Mutations of an antibody Fv against a DUF6508 domain-containing protein

The target was a DUF6508 domain-containing protein from Bacillales: MEFRKALTETRFLIVFNWLDWLNEHEIYKDTGKDIITPIRNADMDTLRKLMTSYIRGDRFNEGLFIAVMKNGTVEAILKRVKELQG

The starting Fv (heavy chain H: and light chain L:, each numbered sequentially; target residues carry no prefix) was: VH: EVQLVQSGAEVKKPGASVKVSCKASGYTSKVYFLSWVRQAPGQRLEWMGYISSWVDFDKYNEKFTGRVTITRDTSASTAYMELSSLRSEDTAVYYCARRPIVYKGDDDYMREYWGQGTLVTVSS VL: DIQMTQSPSSLSASVGDRVTITCRASQDISDRLNWYQQKPGKAPKLLLYYADDLESGVPSRFSGSGSGTDYTLTISSLQPEDFATYFCQQNYDLSLTFGGGTKVEIK

Modelled complex:
């Protein structure tokens, strides 16, 4: 995808233990709950970690990244990134 | 070690519903994919549904026309598959499978664990 | 749905033989293909993912190849424990279609 290429070229994605992070941050992994509200208040580091987790997880199950694009999660992340960049 | 234990065999009449459970043990990660797959006698494996534990992501096979529901009880480490309006063609072994992801820096990998299977027999 | 066609549907082979099983998708699936082994009365076991990546603990005699629409599972030297049915499965789209299977029997 062109969008994934853009994430790599801008160095938005980060290398970290995304599984440990998700296990420690219940608010970002509980499907069916409002994830949009926490995203609206997230700092840049959190937004990078979330996006990284979706990209890393998608390798193993096709359609995961498409789902987060379609359900508005990615849009909320990008909107918050724009807000933080001023 | 991770074990997936499914509920026991069921015999049902046409028109009834069946709910099969799949309990995980020996496992602490909450980041995994879960699927239900069935196999009728002499037939190919058939994917029924697929869900994520951490992303709002689920997919049901349209062949079942809204008859299948997958649910989770995260506090009991148990998933369920419910199939309604049973027909004789639904006679099959039903499997759950978990696919936890393991972090390895640049080269994460996946493990895959299957339940033992649950025979559901639908007969009049 | 993406249709997956396996061939042959069955084959007979001897211990030590090289076995080749093919799987054809109805469209390009970009290497998003798994191979499974299943023995009678047992759950399927994942052998390969992404067409040619071995699952942990799977012997190196199993290998995968192919691209686009045509994929191959190869067993370089068949062992007694390899007599089983083998399925391909695409995970390019959300239909997650399995092939019809190839039964490998002792000659």
């Amino acid at each position: 995808m062109e969008f994934r290429k853009a994430l790599t070229e801008t160095r938005f994605l980060i290398v970290f233990n995304w599984l440990d992070w998700l296990n420690e941050h219940e608010i970002y992994k509980d499907t069916g709950k409002d994830i949009i509200t926490p995203i609206r208040n997230a700092d840049m580091d959190t937004l990078r970690k979330l996006m990284t987790s979706y990209i890393r997880g998608d390798r193993f199950n096709e359609g995961l990244f498409i789902a987060v694009m379609k359900n508005g999660t990615v849009e909320a992340i990008l909107k918050r990134v724009k807000e933080l960049q001023g | 070690e991770v074990q997936l234990v499914q509920s026991g065999a069921e015999v049902k009449k046409p028109g009834a519903s069946v709910k099969v459970s799949c309990k995980a043990s020996g496992y602490t990660s909450k980041v995994y994919f879960l699927s239900w797959v069935r196999q009728a006698p002499g037939q190919r494996l058939e994917w029924m549904g697929y869900i994520s534990s951490w992303v709002d992501f689920d997919k049901y096979n349209e062949k079942f026309t809204g008859r299948v529901t997958i649910t989770r009880d995260t506090s009991a480490s148990t998933a369920y598959m419910e199939l309604s309006s049973l027909r004789s063609e639904d006679t099959a072994v039903y499997y759950c499978a978990r696919r936890p992801i393991v972090y390895k820096g640049d080269d994460d990998y996946m493990r895959e664990y299957w339940g033992q299977g649950t025979l559901v027999t639908v007969s009049s | 749905d993406i249709q997956m066609t396996q061939s042959p549907s069955s084959l007979s082979a001897s211990v030590g033989d090289r076995v080749t099983i093919t799987c054809r998708a109805s469209q390009d699936i970009s290497d998003r293909l798994n191979w499974y082994q299943q023995k009678p009365g047992k759950a399927p076991k994942l052998l390969l993912y992404y067409a040619d990546d071995l699952e942990s603990g799977v012997p190196s005699r199993f290998s995968g190849s192919g691209s686009g629409t045509d994929y191959t599972l190869t067993i370089s030297s068949l062992q007694p424990e390899d007599f089983a049915t083998y399925f391909c499965q695409q995970n390019y789209d959300l239909s997650l279609t399995f092939g019809g299977g190839t039964k490998v029997e002792i000659k």

None of these binders was made or assayed, and all structures and binding effects are predictions.

1. The binder bearing L:Y92H was predicted to perform like the reference, which was the starting design. In CDR-L3, the tyrosine had only grazed E62, whereas the histidine formed a hydrogen bond to it. An exposed hydrogen bond may gain little over bonding to water, and the mutation was not kept.

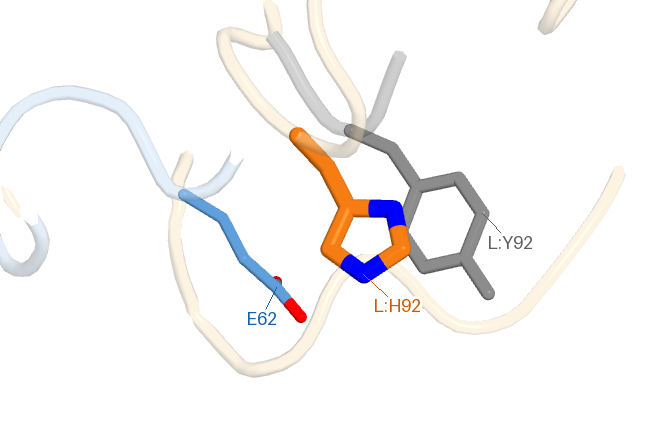
L:Y92H beside target E62, with the old side chain in gray, the new one in orange and target residues in blue. The close-ups each come from a single predicted structure, whose polar contacts are dashed; only those that persist from model to model count as bonds in the text.

2. Against the target, the form with H:F33L, H:I101L, H:D106E and L:Y49H was predicted to perform worse than the reference. H:F33 had packed against N61 and L64, and H:I101 against W18, L19 and F60. H:D106 had been peripheral, and L:Y49 had made no stable contact. Reshaping the hydrophobic side chains may have spoiled their fit, but the variant could not be placed reliably on the target.

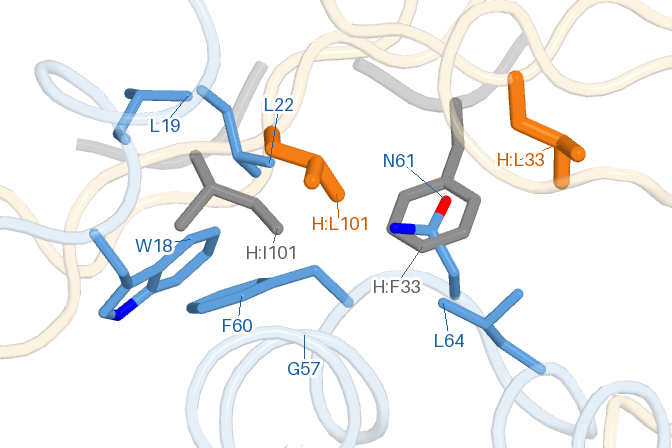
H:I101L and H:F33L with target W18, L19, F60, N61 and L64.

3. The interaction made by the H:V31I, H:S53G, H:I101F and H:G105Q variant was predicted to lose strength against the reference. H:V31 had rested on L19 and L22, next to the patch covered by H:I101. The H:G105 backbone had hydrogen-bonded to R56, and H:S53 had only brushed T31. The larger side chains may have crowded the interface, although the pose was too uncertain to show this.

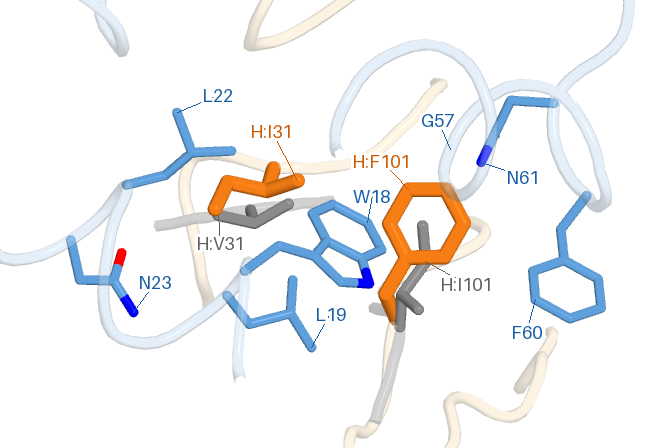
H:I101F and H:V31I with target W18, L19, L22 and F60.

4. Introducing H:K30E, H:F33L, H:S52V and H:Y103L plainly lowered predicted affinity. H:K30 had formed a salt bridge with E26, so glutamate risked repulsion. H:Y103 had lain along F16, N17, W18 and L19 and hydrogen-bonded to the F16 backbone, which a leucine side chain cannot do. H:F33 again lost its ring, while H:S52 had been marginal. No dependable pose emerged to separate these effects.

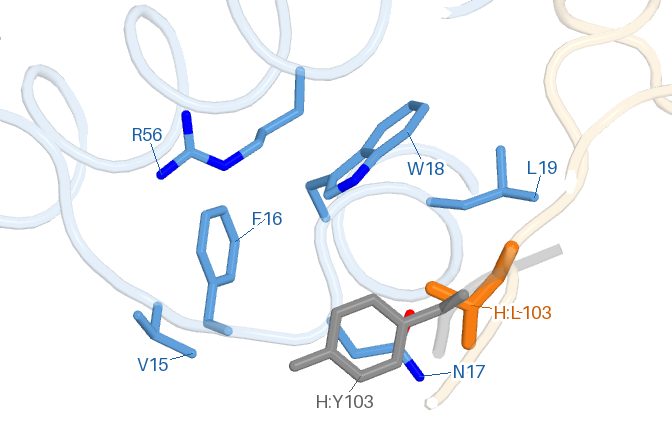
H:Y103L with target F16, N17, W18 and L19.

5. The H:F33T, H:W54P and H:D108N variant was predicted to bind much worse than the reference. In CDR-H2, H:W54 had packed against L22, K29, G57 and L64. In CDR-H3, H:D108 had formed a salt bridge with R56 and hydrogen bonds to W18 and R59. Removing both aromatic rings and that charge probably cost substantial packing and electrostatic attraction, though the new contacts could not be established.

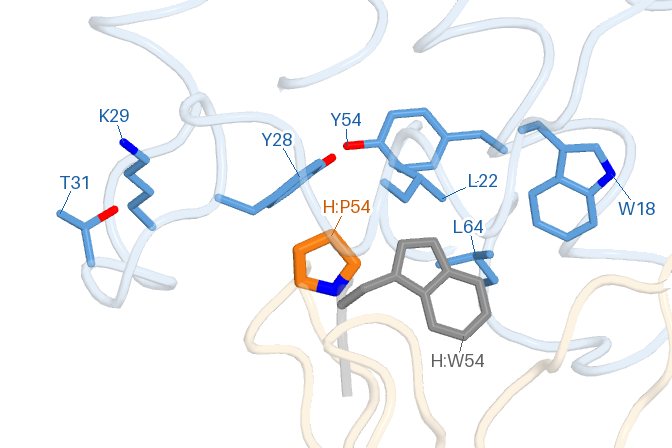
H:W54P with target W18, L22, K29 and L64.

6. The binder bearing H:S29G, H:V55P and L:Y50K was predicted to fall far short of the reference. H:V55 had contacted Y54, L64 and V68, L:Y50 had packed on R59, and H:S29 had grazed N23. Proline may have distorted CDR-H2, and lysine may have repelled R59. The binding geometry was unresolved, and the starting design remained the reference.

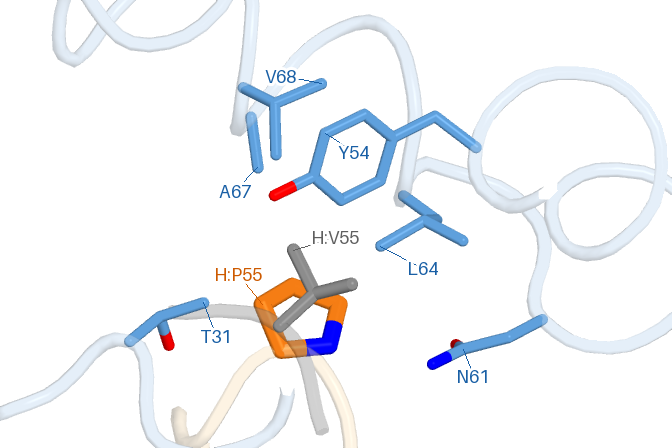
H:V55P with target Y54, L64 and V68.

7. Against the target, the form with H:S52D, H:F57L and H:D107E was predicted to perform better than the reference. H:D52 hydrogen-bonded to N61, where serine had only skimmed T31. H:L57 kept the phenylalanine's contact with G63 but not with A67, and H:E107 lost a faint contact with R59. Elsewhere, the L:Y92 backbone bonded to R59, while H:V55 and L:Y50 lost packing. The new polar contacts may have outweighed these losses. All three mutations entered the reference.

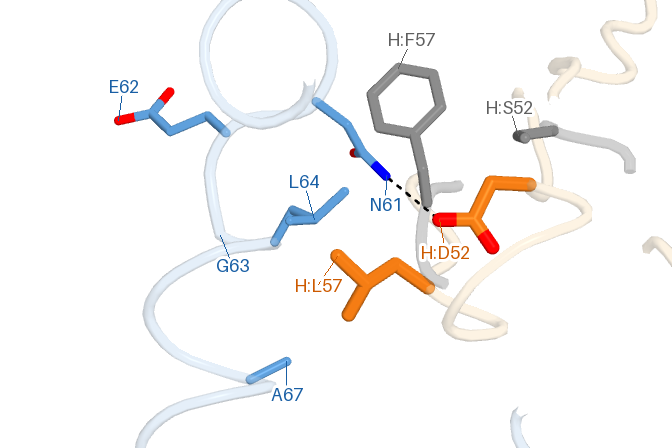
H:F57L and H:S52D with target N61, G63 and A67, the old binder superposed on the new pose.

8. The interaction made by the L:N91D variant was predicted to be far weaker than that of the reference. Neither side chain at this CDR-L3 position contacted the target consistently, so the contacts did not explain the loss. An unfavorable charge near acidic E62 was one possibility. Asparagine was retained.

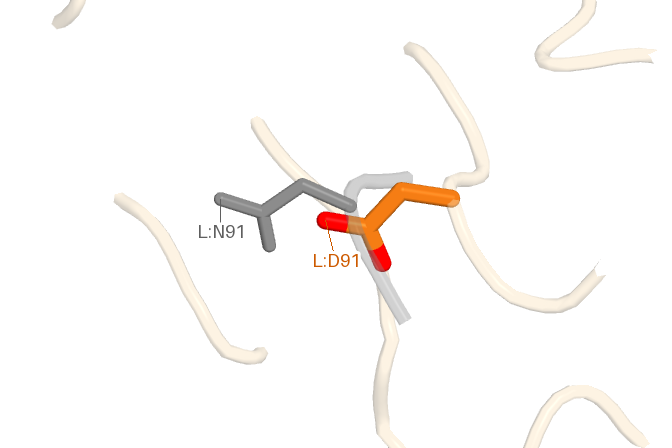
L:N91D, the old binder superposed on the new pose, with no target residue near enough to draw.

9. Introducing H:F33R, H:S53N, H:P100V and H:V102I raised predicted affinity. H:F33 had packed on F60 and N61. The arginine kept the N61 contact and added a salt bridge to E62 and a hydrogen bond to its backbone. H:Y50 switched its hydrogen bond from N61 to the E62 backbone, H:D52 released N61, and H:S29 bonded to N23. H:N53 came lightly against K29 and T31, H:V100 stayed clear of the target, and H:I102 grazed L19 as valine had. Charge pairing with E62 was a plausible source of the gain, but was not isolated. This variant became the reference.

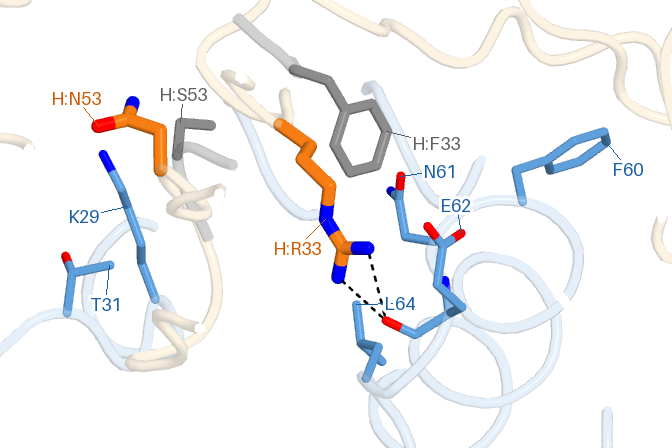
H:F33R and H:S53N with target K29, T31, F60, N61 and E62.

10. The H:D58E variant was predicted to bind better than the reference. Neither acid made a lasting contact with the target. Nearby H:W54 exchanged its packing on W18 and G57 for Y28, which suggested an indirect adjustment of CDR-H2 without clearly explaining the gain. The mutation was carried forward.

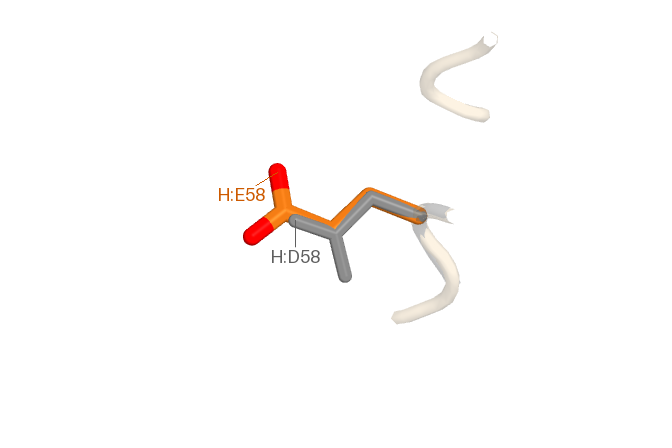
H:D58E, with no target residue near enough to draw.

11. The binder bearing H:S29D, H:N53I, H:R99K and H:G105R was predicted to underperform the reference. H:K99 preserved the arginine's salt bridge with E62 and hydrogen bond to the F60 backbone, and also packed on F60. However, position H:29 lost its hydrogen bond to N23, and positions H:53 and H:105 lost their backbone bonds to T31 and R56. These losses may have contributed, as may placing an arginine near basic R56. None of the mutations was kept.

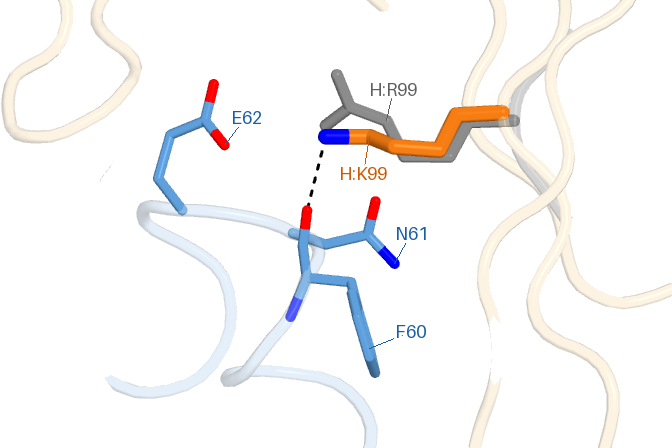
H:R99K with target F60, N61 and E62.

12. Against the target, the H:N53S form was predicted to perform on a par with the reference. Restoring serine replaced the backbone hydrogen bond to T31 with a slight contact with D30, and H:W54 and H:D108 lost some packing. This suggested that the T31 bond was dispensable and that H:S53N had contributed little in variant 9. The reference kept asparagine.

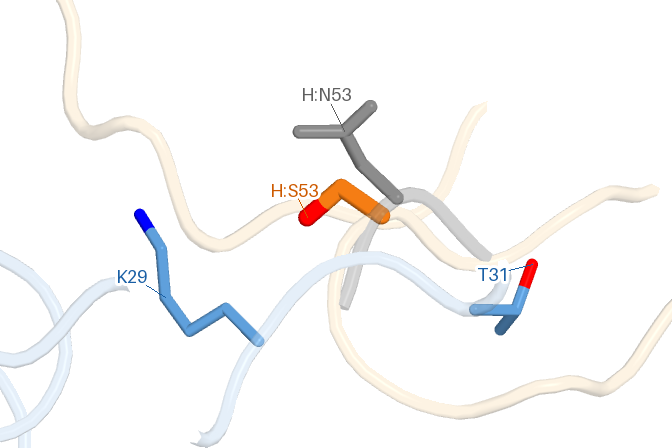
H:N53S with target K29 and T31.

13. The interaction made by the H:R33V, H:I101L and H:Y103V variant was predicted to lose a great deal of strength against the reference. H:V33 still touched N61 but lost the arginine's salt bridge and hydrogen bond to E62. H:L101 kept W18 and F60 but lost L19, and H:V103 kept N17 and W18 but lost F16. Polar and hydrophobic contacts were thus removed together, and a restored bond from H:D52 to N61 apparently did not compensate.

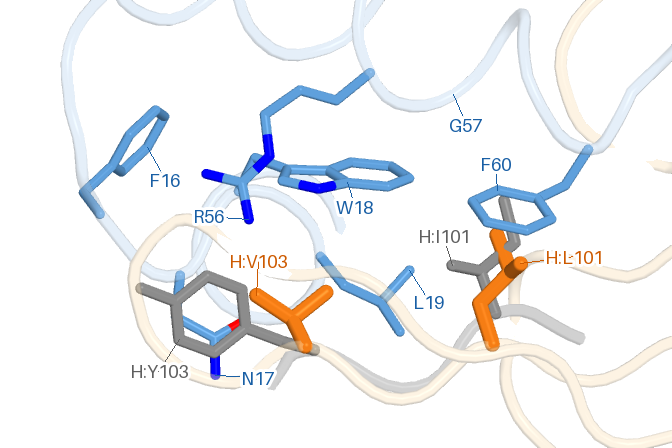
H:Y103V and H:I101L with target F16, N17, W18, L19 and F60.

14. Introducing H:Y103D sharply lowered predicted affinity. The tyrosine had packed along F16, N17 and W18, whereas aspartate touched L19 and formed a salt bridge with R56. L:R32 also gained a salt bridge with the target's D58. The loss despite these charge pairs suggested that this surface needed a broad aromatic ring, consistent with the leucine and valine substitutions in variants 4 and 13.

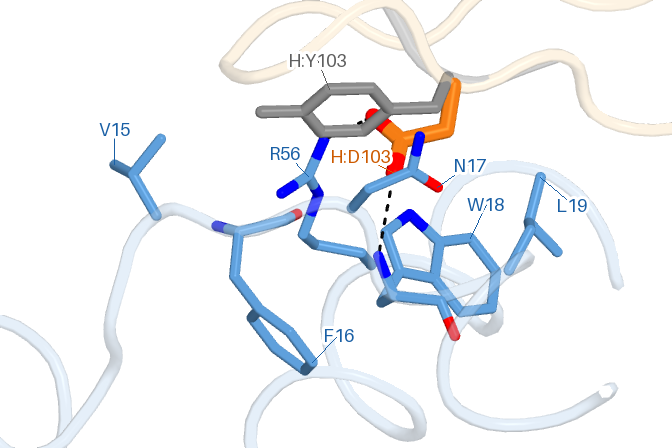
H:Y103D with target F16, N17, W18, L19 and R56.

15. The H:S29Q, H:N53E, H:I101V and L:L96N variant was predicted to bind worse than the reference. H:Q29 kept the hydrogen bond to N23, and H:V101 still reached W18, L19 and F60. H:E53 lost the backbone bond to T31, and L:N96 only grazed E62, against which leucine had packed. H:K30 also lost its backbone bond to N23. Looser packing from the smaller valine and the polar asparagine may have contributed, but no single cause was isolated.

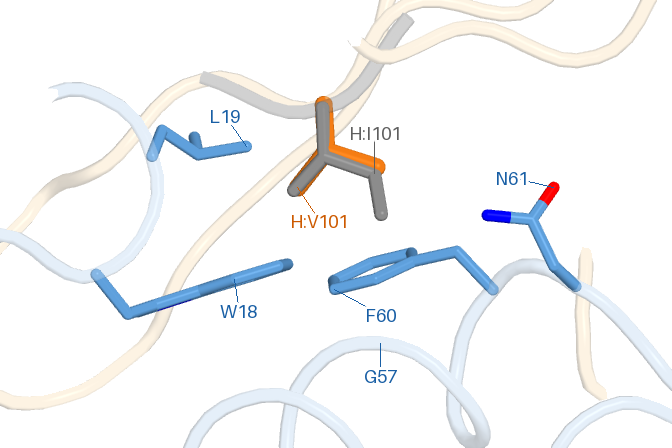
H:I101V with target W18, L19 and F60.

Variant 10 was the best design overall. It carried H:F33R, H:S52D, H:S53N, H:F57L, H:D58E, H:P100V, H:V102I and H:D107E, with an unchanged light chain. It was predicted to bind far better than the starting design, and its interface was modelled with moderate confidence.

Its sequence was: VH: EVQLVQSGAEVKKPGASVKVSCKASGYTSKVYRLSWVRQAPGQRLEWMGYIDNWVDLEKYNEKFTGRVTITRDTSASTAYMELSSLRSEDTAVYYCARRVIIYKGDEDYMREYWGQGTLVTVSS VL: DIQMTQSPSSLSASVGDRVTITCRASQDISDRLNWYQQKPGKAPKLLLYYADDLESGVPSRFSGSGSGTDYTLTISSLQPEDFATYFCQQNYDLSLTFGGGTKVEIK

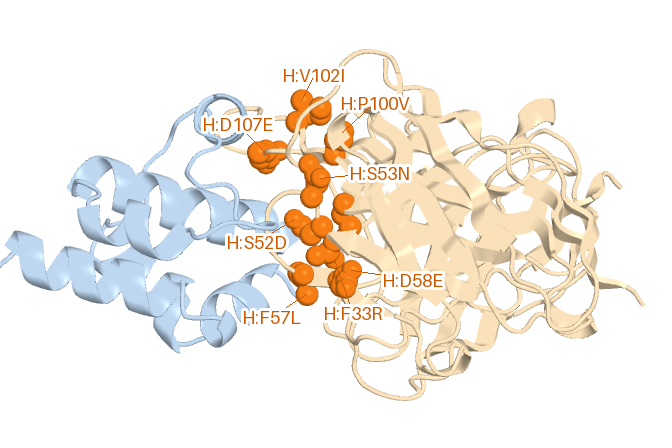
The final complex, with the target in pale blue, the binder in pale orange and side chains that differ from the start as orange spheres.

The predictions favored hydrophobic cover over the target's F16, W18, L19, L22 and F60. This came from an aromatic ring at H:103, isoleucine at H:101, valine at H:31, tryptophan at H:54 and methionine at H:110, with H:V55 and H:L57 extending it to L64, V68 and A67. They also favored complementary charges around that surface: H:R33 and H:R99 against E62, H:K30 against E26, H:D108 against R56 and L:D53 against R59. Glutamate was preferred to aspartate at H:58, seemingly for indirect reasons, while H:N53S and L:Y92H made little difference.

The clearest changes to avoid were aspartate at H:103 or L:91, each of which alone caused a large predicted loss. Proline at H:54 or H:55, any replacement tried for H:I101 or H:G105, and leucine, threonine or valine at H:33 appeared only in variants predicted to be weaker, though always alongside other mutations. Added hydrogen bonds or salt bridges did not guarantee a predicted gain, least of all when they displaced aromatic packing.